Biochemist: The target is a bacterial four helix bundle protein.

Target sequence: MAGKVAQLKDLEVYQLSTKLGEDVWNVVIHMDDFARSTLGKQWIRSADSVAANISEGFGRYFYKEHRLFLFYARGSLSETETWLQKSFKRGYISQELFNRLSKDIRNLRIKLNNYIHSIGKQTKIYLKEPDDNQMTTG

Starting minibinder: MTPSFLRGATPSQRRFIRLMVAAAREEAREAGRPEPEFSDADLESYYRSFLRVEAQTPPGEDPVRLFEEFLEE

This is the structural model for those sequences.
Amino acid sequence: MAGKVAQLKDLEVYQLSTKLGEDVWNVVIHMDDFARSTLGKQWIRSADSVAANISEGFGRYFYKEHRLFLFYARGSLSETETWLQKSFKRGYISQELFNRLSKDIRNLRIKLNNYIHSIGKQTKIYLKEPDDNQMTTG
Amino acid sequence: MTPSFLRGATPSQRRFIRLMVAAAREEAREAGRPEPEFSDADLESYYRSFLRVEAQTPPGEDPVRLFEEFLEE
Repeated sequence: MAGKVAQLKDLEVYQLSTKLGEDVWNVVIHMDDFARSTLGKQWIRSADSVAANISEGFGRYFYKEHRLFLFYARGSLSETETWLQKSFKRGYISQELFNRLSKDIRNLRIKLNNYIHSIGKQTKIYLKEPDDNQMTTG
Repeated sequence: MTPSFLRGATPSQRRFIRLMVAAAREEAREAGRPEPEFSDADLESYYRSFLRVEAQTPPGEDPVRLFEEFLEE
């Protein structure tokens, strides 16, 4: 039984992506006004989109819909890494912070890819509500 | 019957909704299940989800393209 969870809050990729979004927020809020309004804005948007897309897919009954939003989440994660790299190259973050966030993104990418692979193998469990039978009628 | 969100929808938004419906129907067929029905609320949910995806997408990029590539798997 491959990693089925009853609630979104208990899903590891959701927890990790939510933390990533908070970490990015906490970095960006200490940037100067120029950086916050340019690369910081994009970095927050992409980082928060990872968890948002995971959430969107989790609520979907059909596994193809679920996997689609997980693909969008993976795209947002890659964009987040791009903004991390730009923030580092432009001198807005330390080497230590760059290394830590890079490691977190790499770990999340691995877990997200594993989760994407697992979704096509079984019917998604709906969040504690017994409404799976509503989707089996045509 | 044409919900207001569909009358104002762009071609890309309409295509996303059609692709979502098609993917769900194909999944049901592959599993030997009855063809699913989609209420206006279900279709609006697809529309709203796509608005969020569009907001994430750089200008000149087509987020429906990833979905089409996914379906070709």

Structural biologist: Every structure and binding outcome here is a prediction from a modelled interface, not a measurement.

Biochemist: The first variant swaps binder Arg33 to Leu and Gln56 to Asn. Arg33 grazes target Tyr61, while Gln56 rests on target Ser49 and hydrogen-bonds to Asn53. What happens?

Structural biologist: It is predicted to bind more weakly than its parent, the starting design. No reliable pose emerges, so contacts cannot explain why.

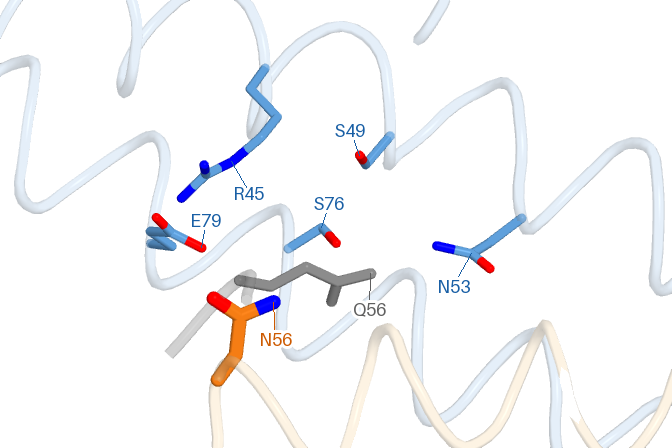
Gln56 to Asn, with the old side chain gray, the new one orange, and target Arg45, Ser49 and Asn53 blue. These views use one predicted model apiece and draw its polar contacts as dashes; some don't hold up in repeat predictions, and the text doesn't count them.

Biochemist: What about Ser45 to Asp and Leu66 to Ile? The serine hydrogen-bonds to target Arg60, and the leucine skims target Tyr72.

Structural biologist: The modelled interface improves, making this the parent. In a shifted pose, Asp45 forms a salt bridge with target Arg60 and Ile66 packs against target Tyr72. Charge pairing and closer hydrophobic contact may both contribute.

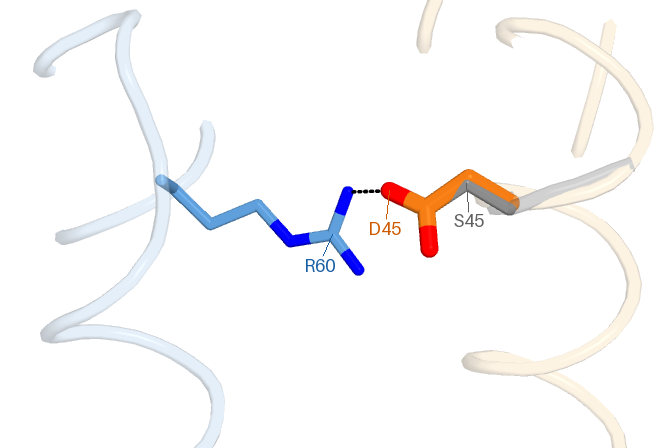
Ser45 to Asp beside target Arg60, with the old binder overlaid on the new pose.

Biochemist: Next come Thr2 to Asn, Met20 to His and Glu27 to Gln. Thr2 has no consistent partner, and Met20 leans on target Glu65. Glu27 lies against target Phe62 and Tyr63, hydrogen-bonding to the backbone of Tyr63 and Lys64.

Structural biologist: Predicted binding is much weaker, with no dependable pose. A carboxylate may accept those backbone hydrogen bonds better than an amide, though that swap is not isolated.

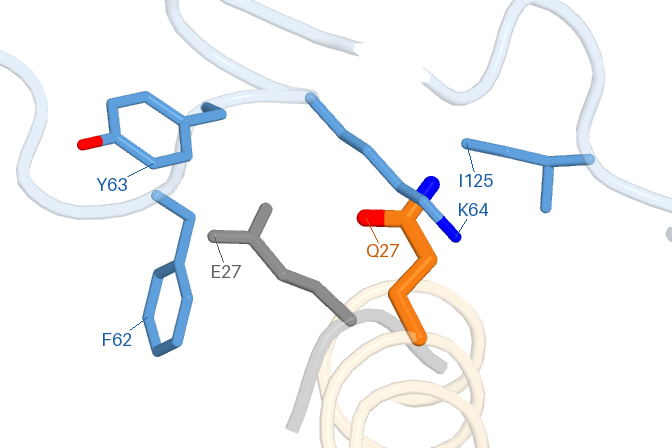
Glu27 to Gln, overlaid on the parent's pose near target Phe62, Tyr63 and Lys64.

Biochemist: And Glu26 to Arg, Gln56 to Asn and Pro59 to Asp? Glu26 brushes target Lys64, Gln56 contacts target Arg45, Ser49 and Asn53, and the proline has no regular contact.

Structural biologist: The modelled interface deteriorates sharply. The binder's placement is uncertain, so I cannot separate the charge changes from the shorter amide.

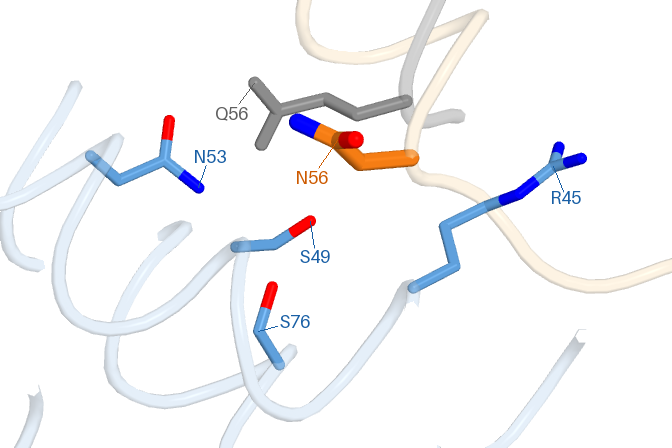
Gln56 to Asn near target Arg45, Ser49 and Asn53.

Biochemist: Suppose we swap that same Gln56 to Glu, with Thr2 to Ile and Ala22 to Gly at positions lacking steady contacts.

Structural biologist: That is predicted to weaken binding greatly, leaving no trustworthy pose. Glycine could destabilize helix 2, or the new charge could be poorly accommodated.

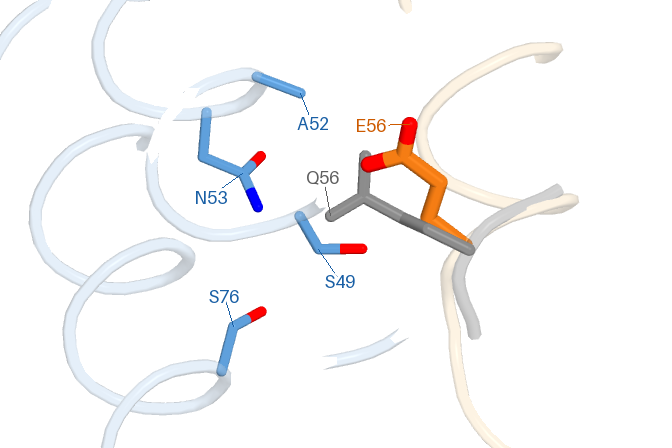
Gln56 to Glu, overlaid on the parent's pose near target Ser49, Asn53 and Ser76.

Biochemist: How about Arg18 to Met, Leu19 to Val and Phe70 to Tyr? Arg18 touches target Met135, binder Leu19 has no stable partner, and Phe70 sits against target Phe71.

Structural biologist: It underperforms in silico. Tyr70 keeps target Phe71 and hydrogen-bonds to Arg67, but Met18 loses contact. The pose shifts, costing binder Gln56 its backbone bond to target Arg45 and binder Pro63 its packing against target Tyr72. Those losses may outweigh the gain.

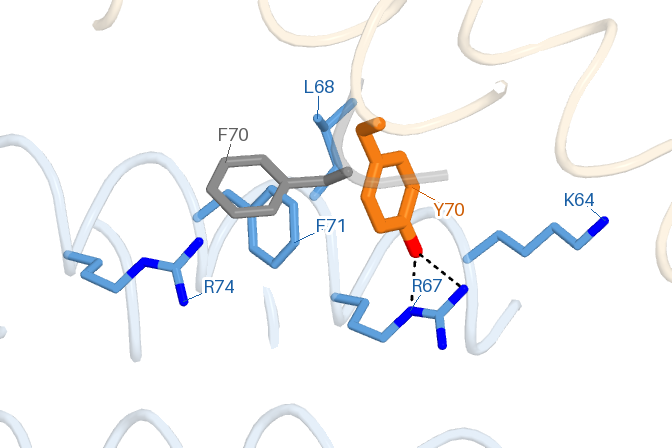
Phe70 to Tyr near target Arg67, Leu68 and Phe71.

Biochemist: What of Arg14 to Pro and Leu19 to Lys? Neither original residue consistently touches the target.

Structural biologist: The variant is predicted to bind far more weakly and finds no convincing pose. Proline lacks the backbone hydrogen that helices rely on, so damage to helix 2 is plausible.

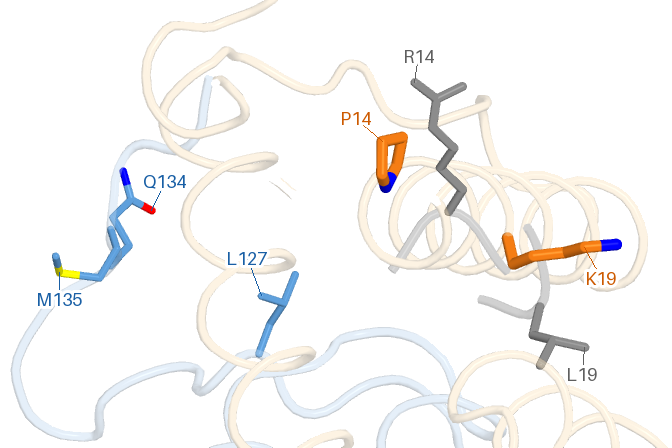
Leu19 to Lys and Arg14 to Pro, with target Leu127, Gln134 and Met135.

Biochemist: Now take Ala23 to Asn, Phe67 to Ala and Glu73 to Gln. Ala23 grazes target Lys64, Phe67 presses on target Leu68, and Glu73 skims target Phe71.

Structural biologist: This is predicted to bind much more tightly and becomes the parent. Asn23 and Gln73 now pack against those partners, while Ala67 makes only glancing contact. Binder Met20 gains target Leu68, and binder Gln56 and Phe70 gain target Tyr72, although some other contacts lapse. Removing a bulky ring may let the helices resettle, but no single swap can take the credit.

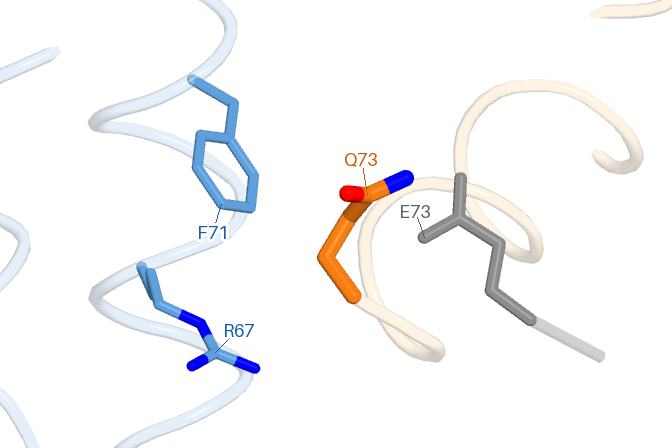
Glu73 to Gln near target Arg67 and Phe71, with the old binder overlaid on the new pose.

Biochemist: Then Arg33 to Lys, Tyr46 to Asn and Phe70 to Ile? Arg33 hydrogen-bonds to target Tyr61, Tyr46 bonds to and leans on target Glu65, and Phe70 nestles against target Leu68, Phe71 and Tyr72.

Structural biologist: It underperforms badly in silico. Ile70 keeps those partners, but Lys33 moves to target Tyr126 and Asn46 bonds to target Arg60 instead. Losing the tyrosine's reach to target Glu65 is one likely cost.

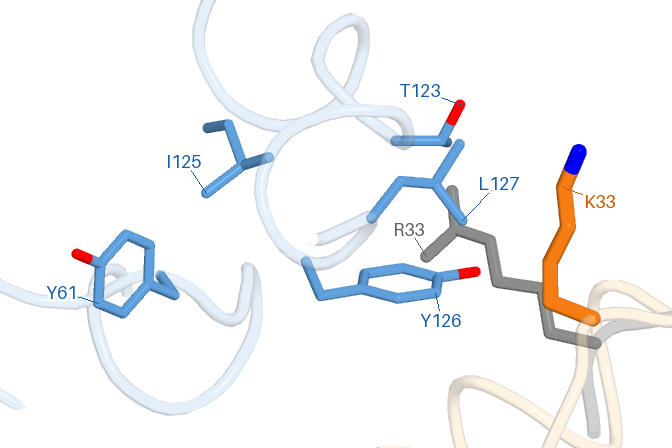
Arg33 to Lys near target Tyr61 and Tyr126.

Biochemist: Consider Pro36 to Ile, Ala67 to Thr and Leu71 to Gly. Pro36 rests on target Phe62, Ala67 brushes target Leu68 and Tyr72, and Leu71 lies against target Lys64 and Leu68.

Structural biologist: The modelled interface deteriorates markedly. Ile36 retains its partner, but Thr67 loses contact and Gly71 only grazes target Phe71. Glycine probably removes useful packing and loosens helix 4.

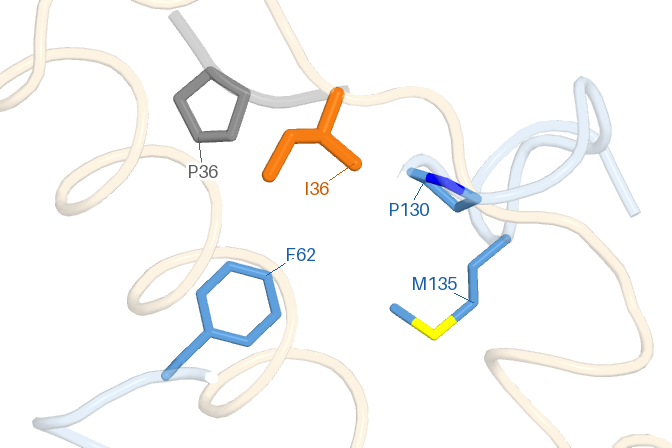
Pro36 to Ile near target Phe62, Pro130 and Met135.

Biochemist: What about Glu30 to Gln, Asp45 to Glu and Val53 to Arg? Glu30 skims target Lys64, Asp45 pairs with target Arg60, and Val53 touches target Phe69 and Tyr72.

Structural biologist: These swaps are predicted to weaken binding. Gln30 loses contact, Glu45 keeps the salt bridge but approaches target Glu56, and Arg53 gives up target Phe69. Repulsion between acids and poorer hydrophobic packing could both matter.

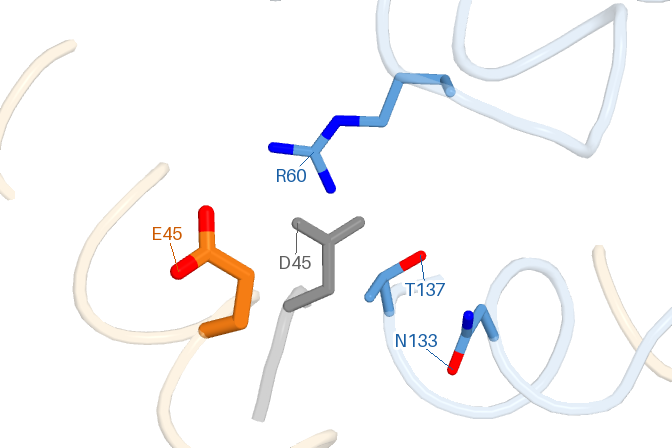
Asp45 to Glu near target Arg60, Asn133 and Thr137.

Biochemist: And Glu37 to Asp, Tyr46 to Met and Phe70 to Tyr? Glu37 brushes target Met135, Tyr46 holds target Glu65, and Phe70 meets target Leu68, Phe71 and Tyr72.

Structural biologist: Binding is predicted to be far weaker. Asp37 loses contact, Met46 merely grazes target Arg60, and Tyr70 loses target Tyr72. Both replacements of Tyr46 forfeit target Glu65, suggesting that its ring and hydroxyl matter.

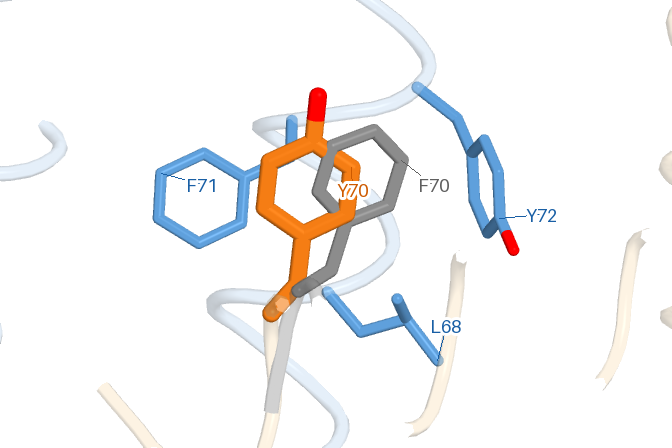
Phe70 to Tyr near target Leu68, Phe71 and Tyr72.

Biochemist: Next are Asn23 to Ala, Gln56 to Asn and Ala67 to Phe. Asn23 touches target Lys64, and Ala67 skims target Leu68 and Tyr72. Gln56 bonds to target Asn53 and Ser76 and rests on Tyr72.

Structural biologist: The variant underperforms severely in silico, without a reliable pose. It reverses two swaps that produced this parent, which hints at their value, but the change at position 56 confounds that reading.

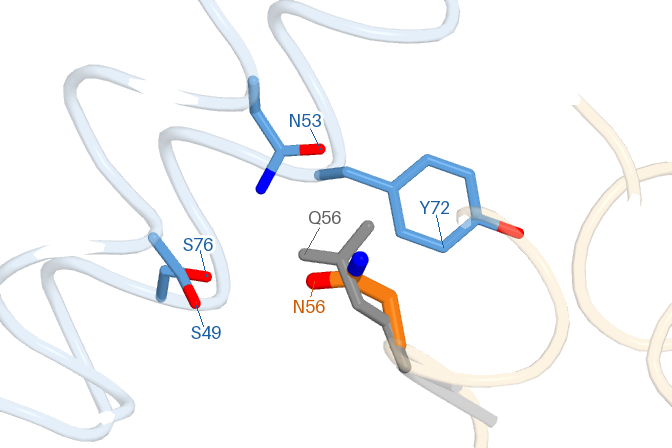
Gln56 to Asn, overlaid on the parent's pose near target Asn53, Tyr72 and Ser76.

Biochemist: How do Glu37 to Val, Ser49 to Arg and Phe70 to Trp fare? Binder Ser49 hydrogen-bonds to target Glu56 and Arg60 and touches Phe69; the others sit as before.

Structural biologist: They are predicted to weaken binding substantially, and no clear pose forms. Arginine might repel target Arg60, and either enlarged side chain could crowd the interface.

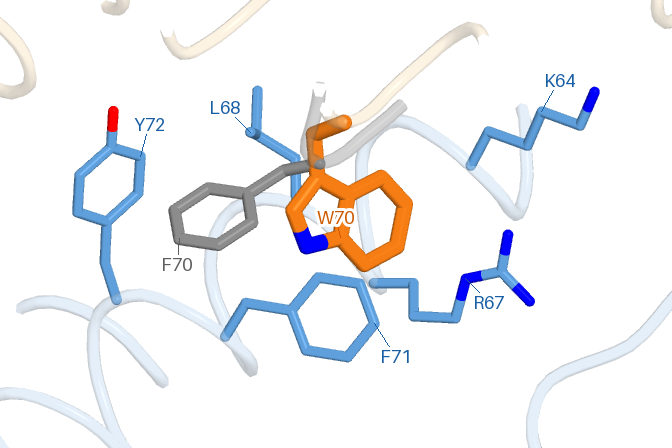
Phe70 to Trp, overlaid on the parent's pose near target Leu68, Phe71 and Tyr72.

Biochemist: Take Ala24 to Leu, Arg33 to Glu and Ile66 to Leu. Ala24 sits on target Phe62, Arg33 bonds to target Tyr61, and Ile66 now just brushes target Tyr72.

Structural biologist: The modelled interface deteriorates greatly. All keep their partners, and Leu24 adds target Glu65, so local contacts explain little. Its bulk may drive the pose shift that separates binder Asn23 from target Lys64.

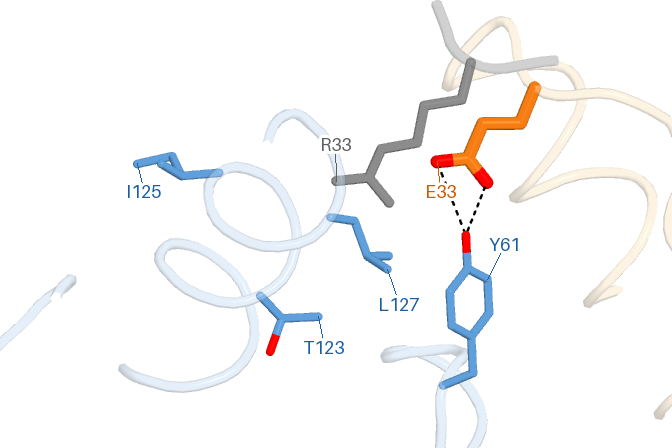
Arg33 to Glu near target Tyr61, Thr123 and Ile125.

Biochemist: What about Glu27 to Asp, Ser49 to Val and Phe70 to Val? Glu27 bonds to the target backbone, binder Ser49 to target Glu56 and Arg60, and Phe70 covers its hydrophobic patch.

Structural biologist: This is predicted to bind more weakly. Asp27 and Val49 keep some packing but lose those hydrogen bonds, and Val70 loses target Tyr72. Aspartate is probably too short, and valine has no hydroxyl to offer.

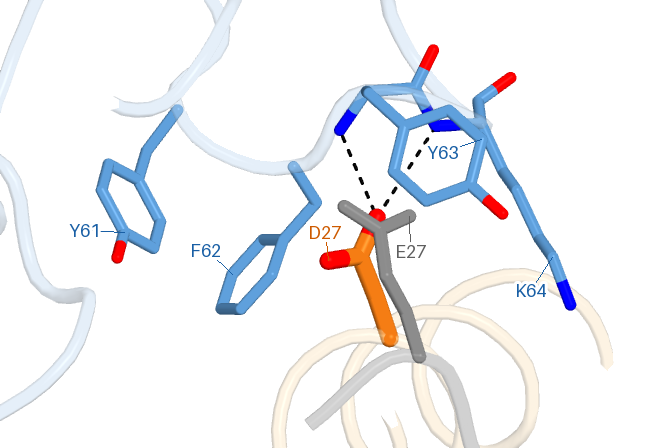
Glu27 to Asp near target Phe62, Tyr63 and Lys64.

Biochemist: And Asn23 to Arg, Glu30 to Arg and Gln56 to Asn? Asn23 touches target Lys64, Glu30 grazes it, and Gln56 contacts target Asn53, Tyr72 and Ser76.

Structural biologist: In silico it underperforms by a wide margin. Without a dependable pose, repulsion between the arginines and target Lys64 remains a guess.

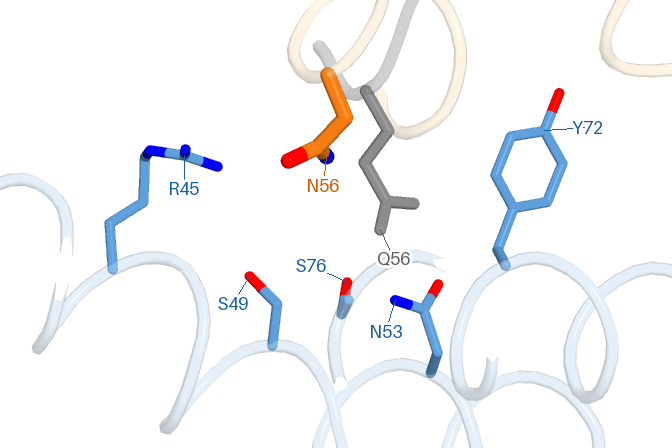
Gln56 to Asn, overlaid on the parent's pose near target Ser49, Asn53 and Tyr72.

Biochemist: Suppose Gln56 to Asn comes with Met20 to Leu and Arg33 to Leu. Met20 lies against target Glu65 and Leu68, and Arg33 bonds to target Tyr61.

Structural biologist: The modelled interface deteriorates. Leu20 loses target Leu68, Leu33 gives up the hydrogen bond, and Asn56 switches to target Ser49. The lost contacts may outweigh the new ones.

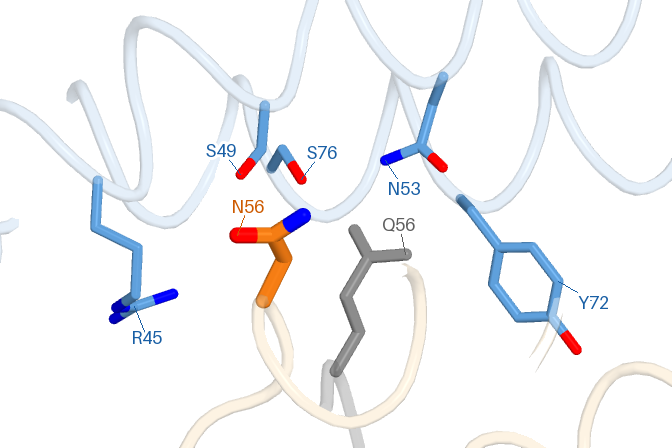
Gln56 to Asn near target Ser49, Asn53 and Ser76.

Biochemist: What about Glu37 to Asp, Gln56 to Asn and Pro58 to Ala? Glu37 skims target Met135, Gln56 contacts target Asn53, Tyr72 and Ser76, and the proline, in a loop, has no steady partner.

Structural biologist: This outperforms the parent in silico and is kept. Asn56 rests on and hydrogen-bonds to target Ser49, with backbone hydrogen bonds to Arg45 and Ser49. Ala58 brushes target Arg45 and Glu79, while Asp37 loses contact. Replacing proline may help the shorter amide settle. Since other Asn56 variants underperform, its effect probably depends on the accompanying swaps.

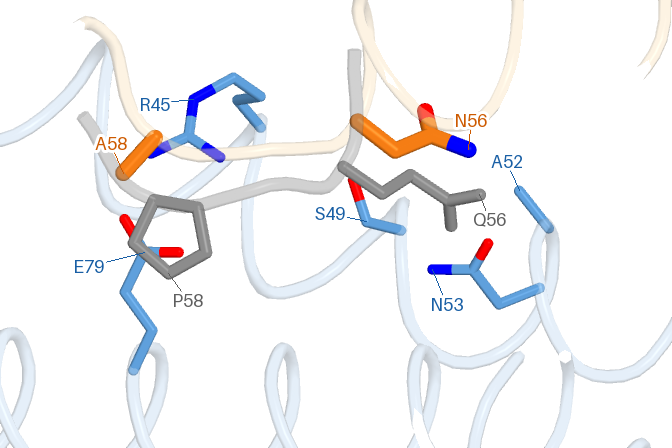
Gln56 to Asn and Pro58 to Ala near target Arg45, Ser49 and Glu79, with the old binder overlaid on the new pose.

Biochemist: Which design is best overall?

Structural biologist: That one, which is predicted to bind far more tightly than the start. It carries Asn23, Asp37, Asp45, Asn56, Ala58, Ile66, Ala67 and Gln73.

Final sequence: MTPSFLRGATPSQRRFIRLMVANAREEAREAGRPEPDFSDADLEDYYRSFLRVEANTAPGEDPVRIAEEFLEQ

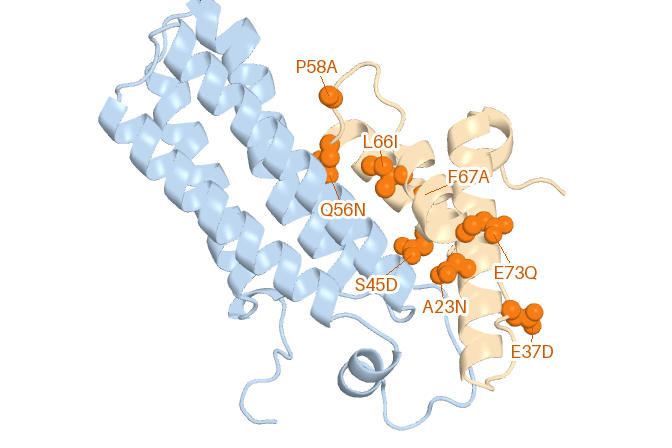
The final complex, with the target pale blue, the binder pale orange and side chains that differ from the start as orange spheres.

Biochemist: So what does this target want from a binder?

Structural biologist: The predictions favor hydrophobic cover for target Leu68, Phe69, Phe71 and Tyr72, supplied by binder Phe16, Val53, Pro63, Ile66 and Phe70, with a small Ala67. They also favor polar groups with suitable reach: Glu27 for the backbone of target Tyr63 and Lys64, Asp45 for target Arg60, and Tyr46 for target Glu65. Binder Ser49 links target Glu56 and Arg60, while binder Arg52 pairs with that glutamate. Short amides at binder positions 23 and 56 suit target Lys64 and Ser49, though Asn56 is favored only alongside Asp37 and Ala58.

The predictions disfavor proline or glycine swaps within helices, added bulk at binder positions 24, 49 and 53, new positive charge near target Arg60 or Lys64, and replacing binder Glu27, Arg33, Tyr46 or Phe70. Because the swaps come in groups, each of these preferences remains an inference.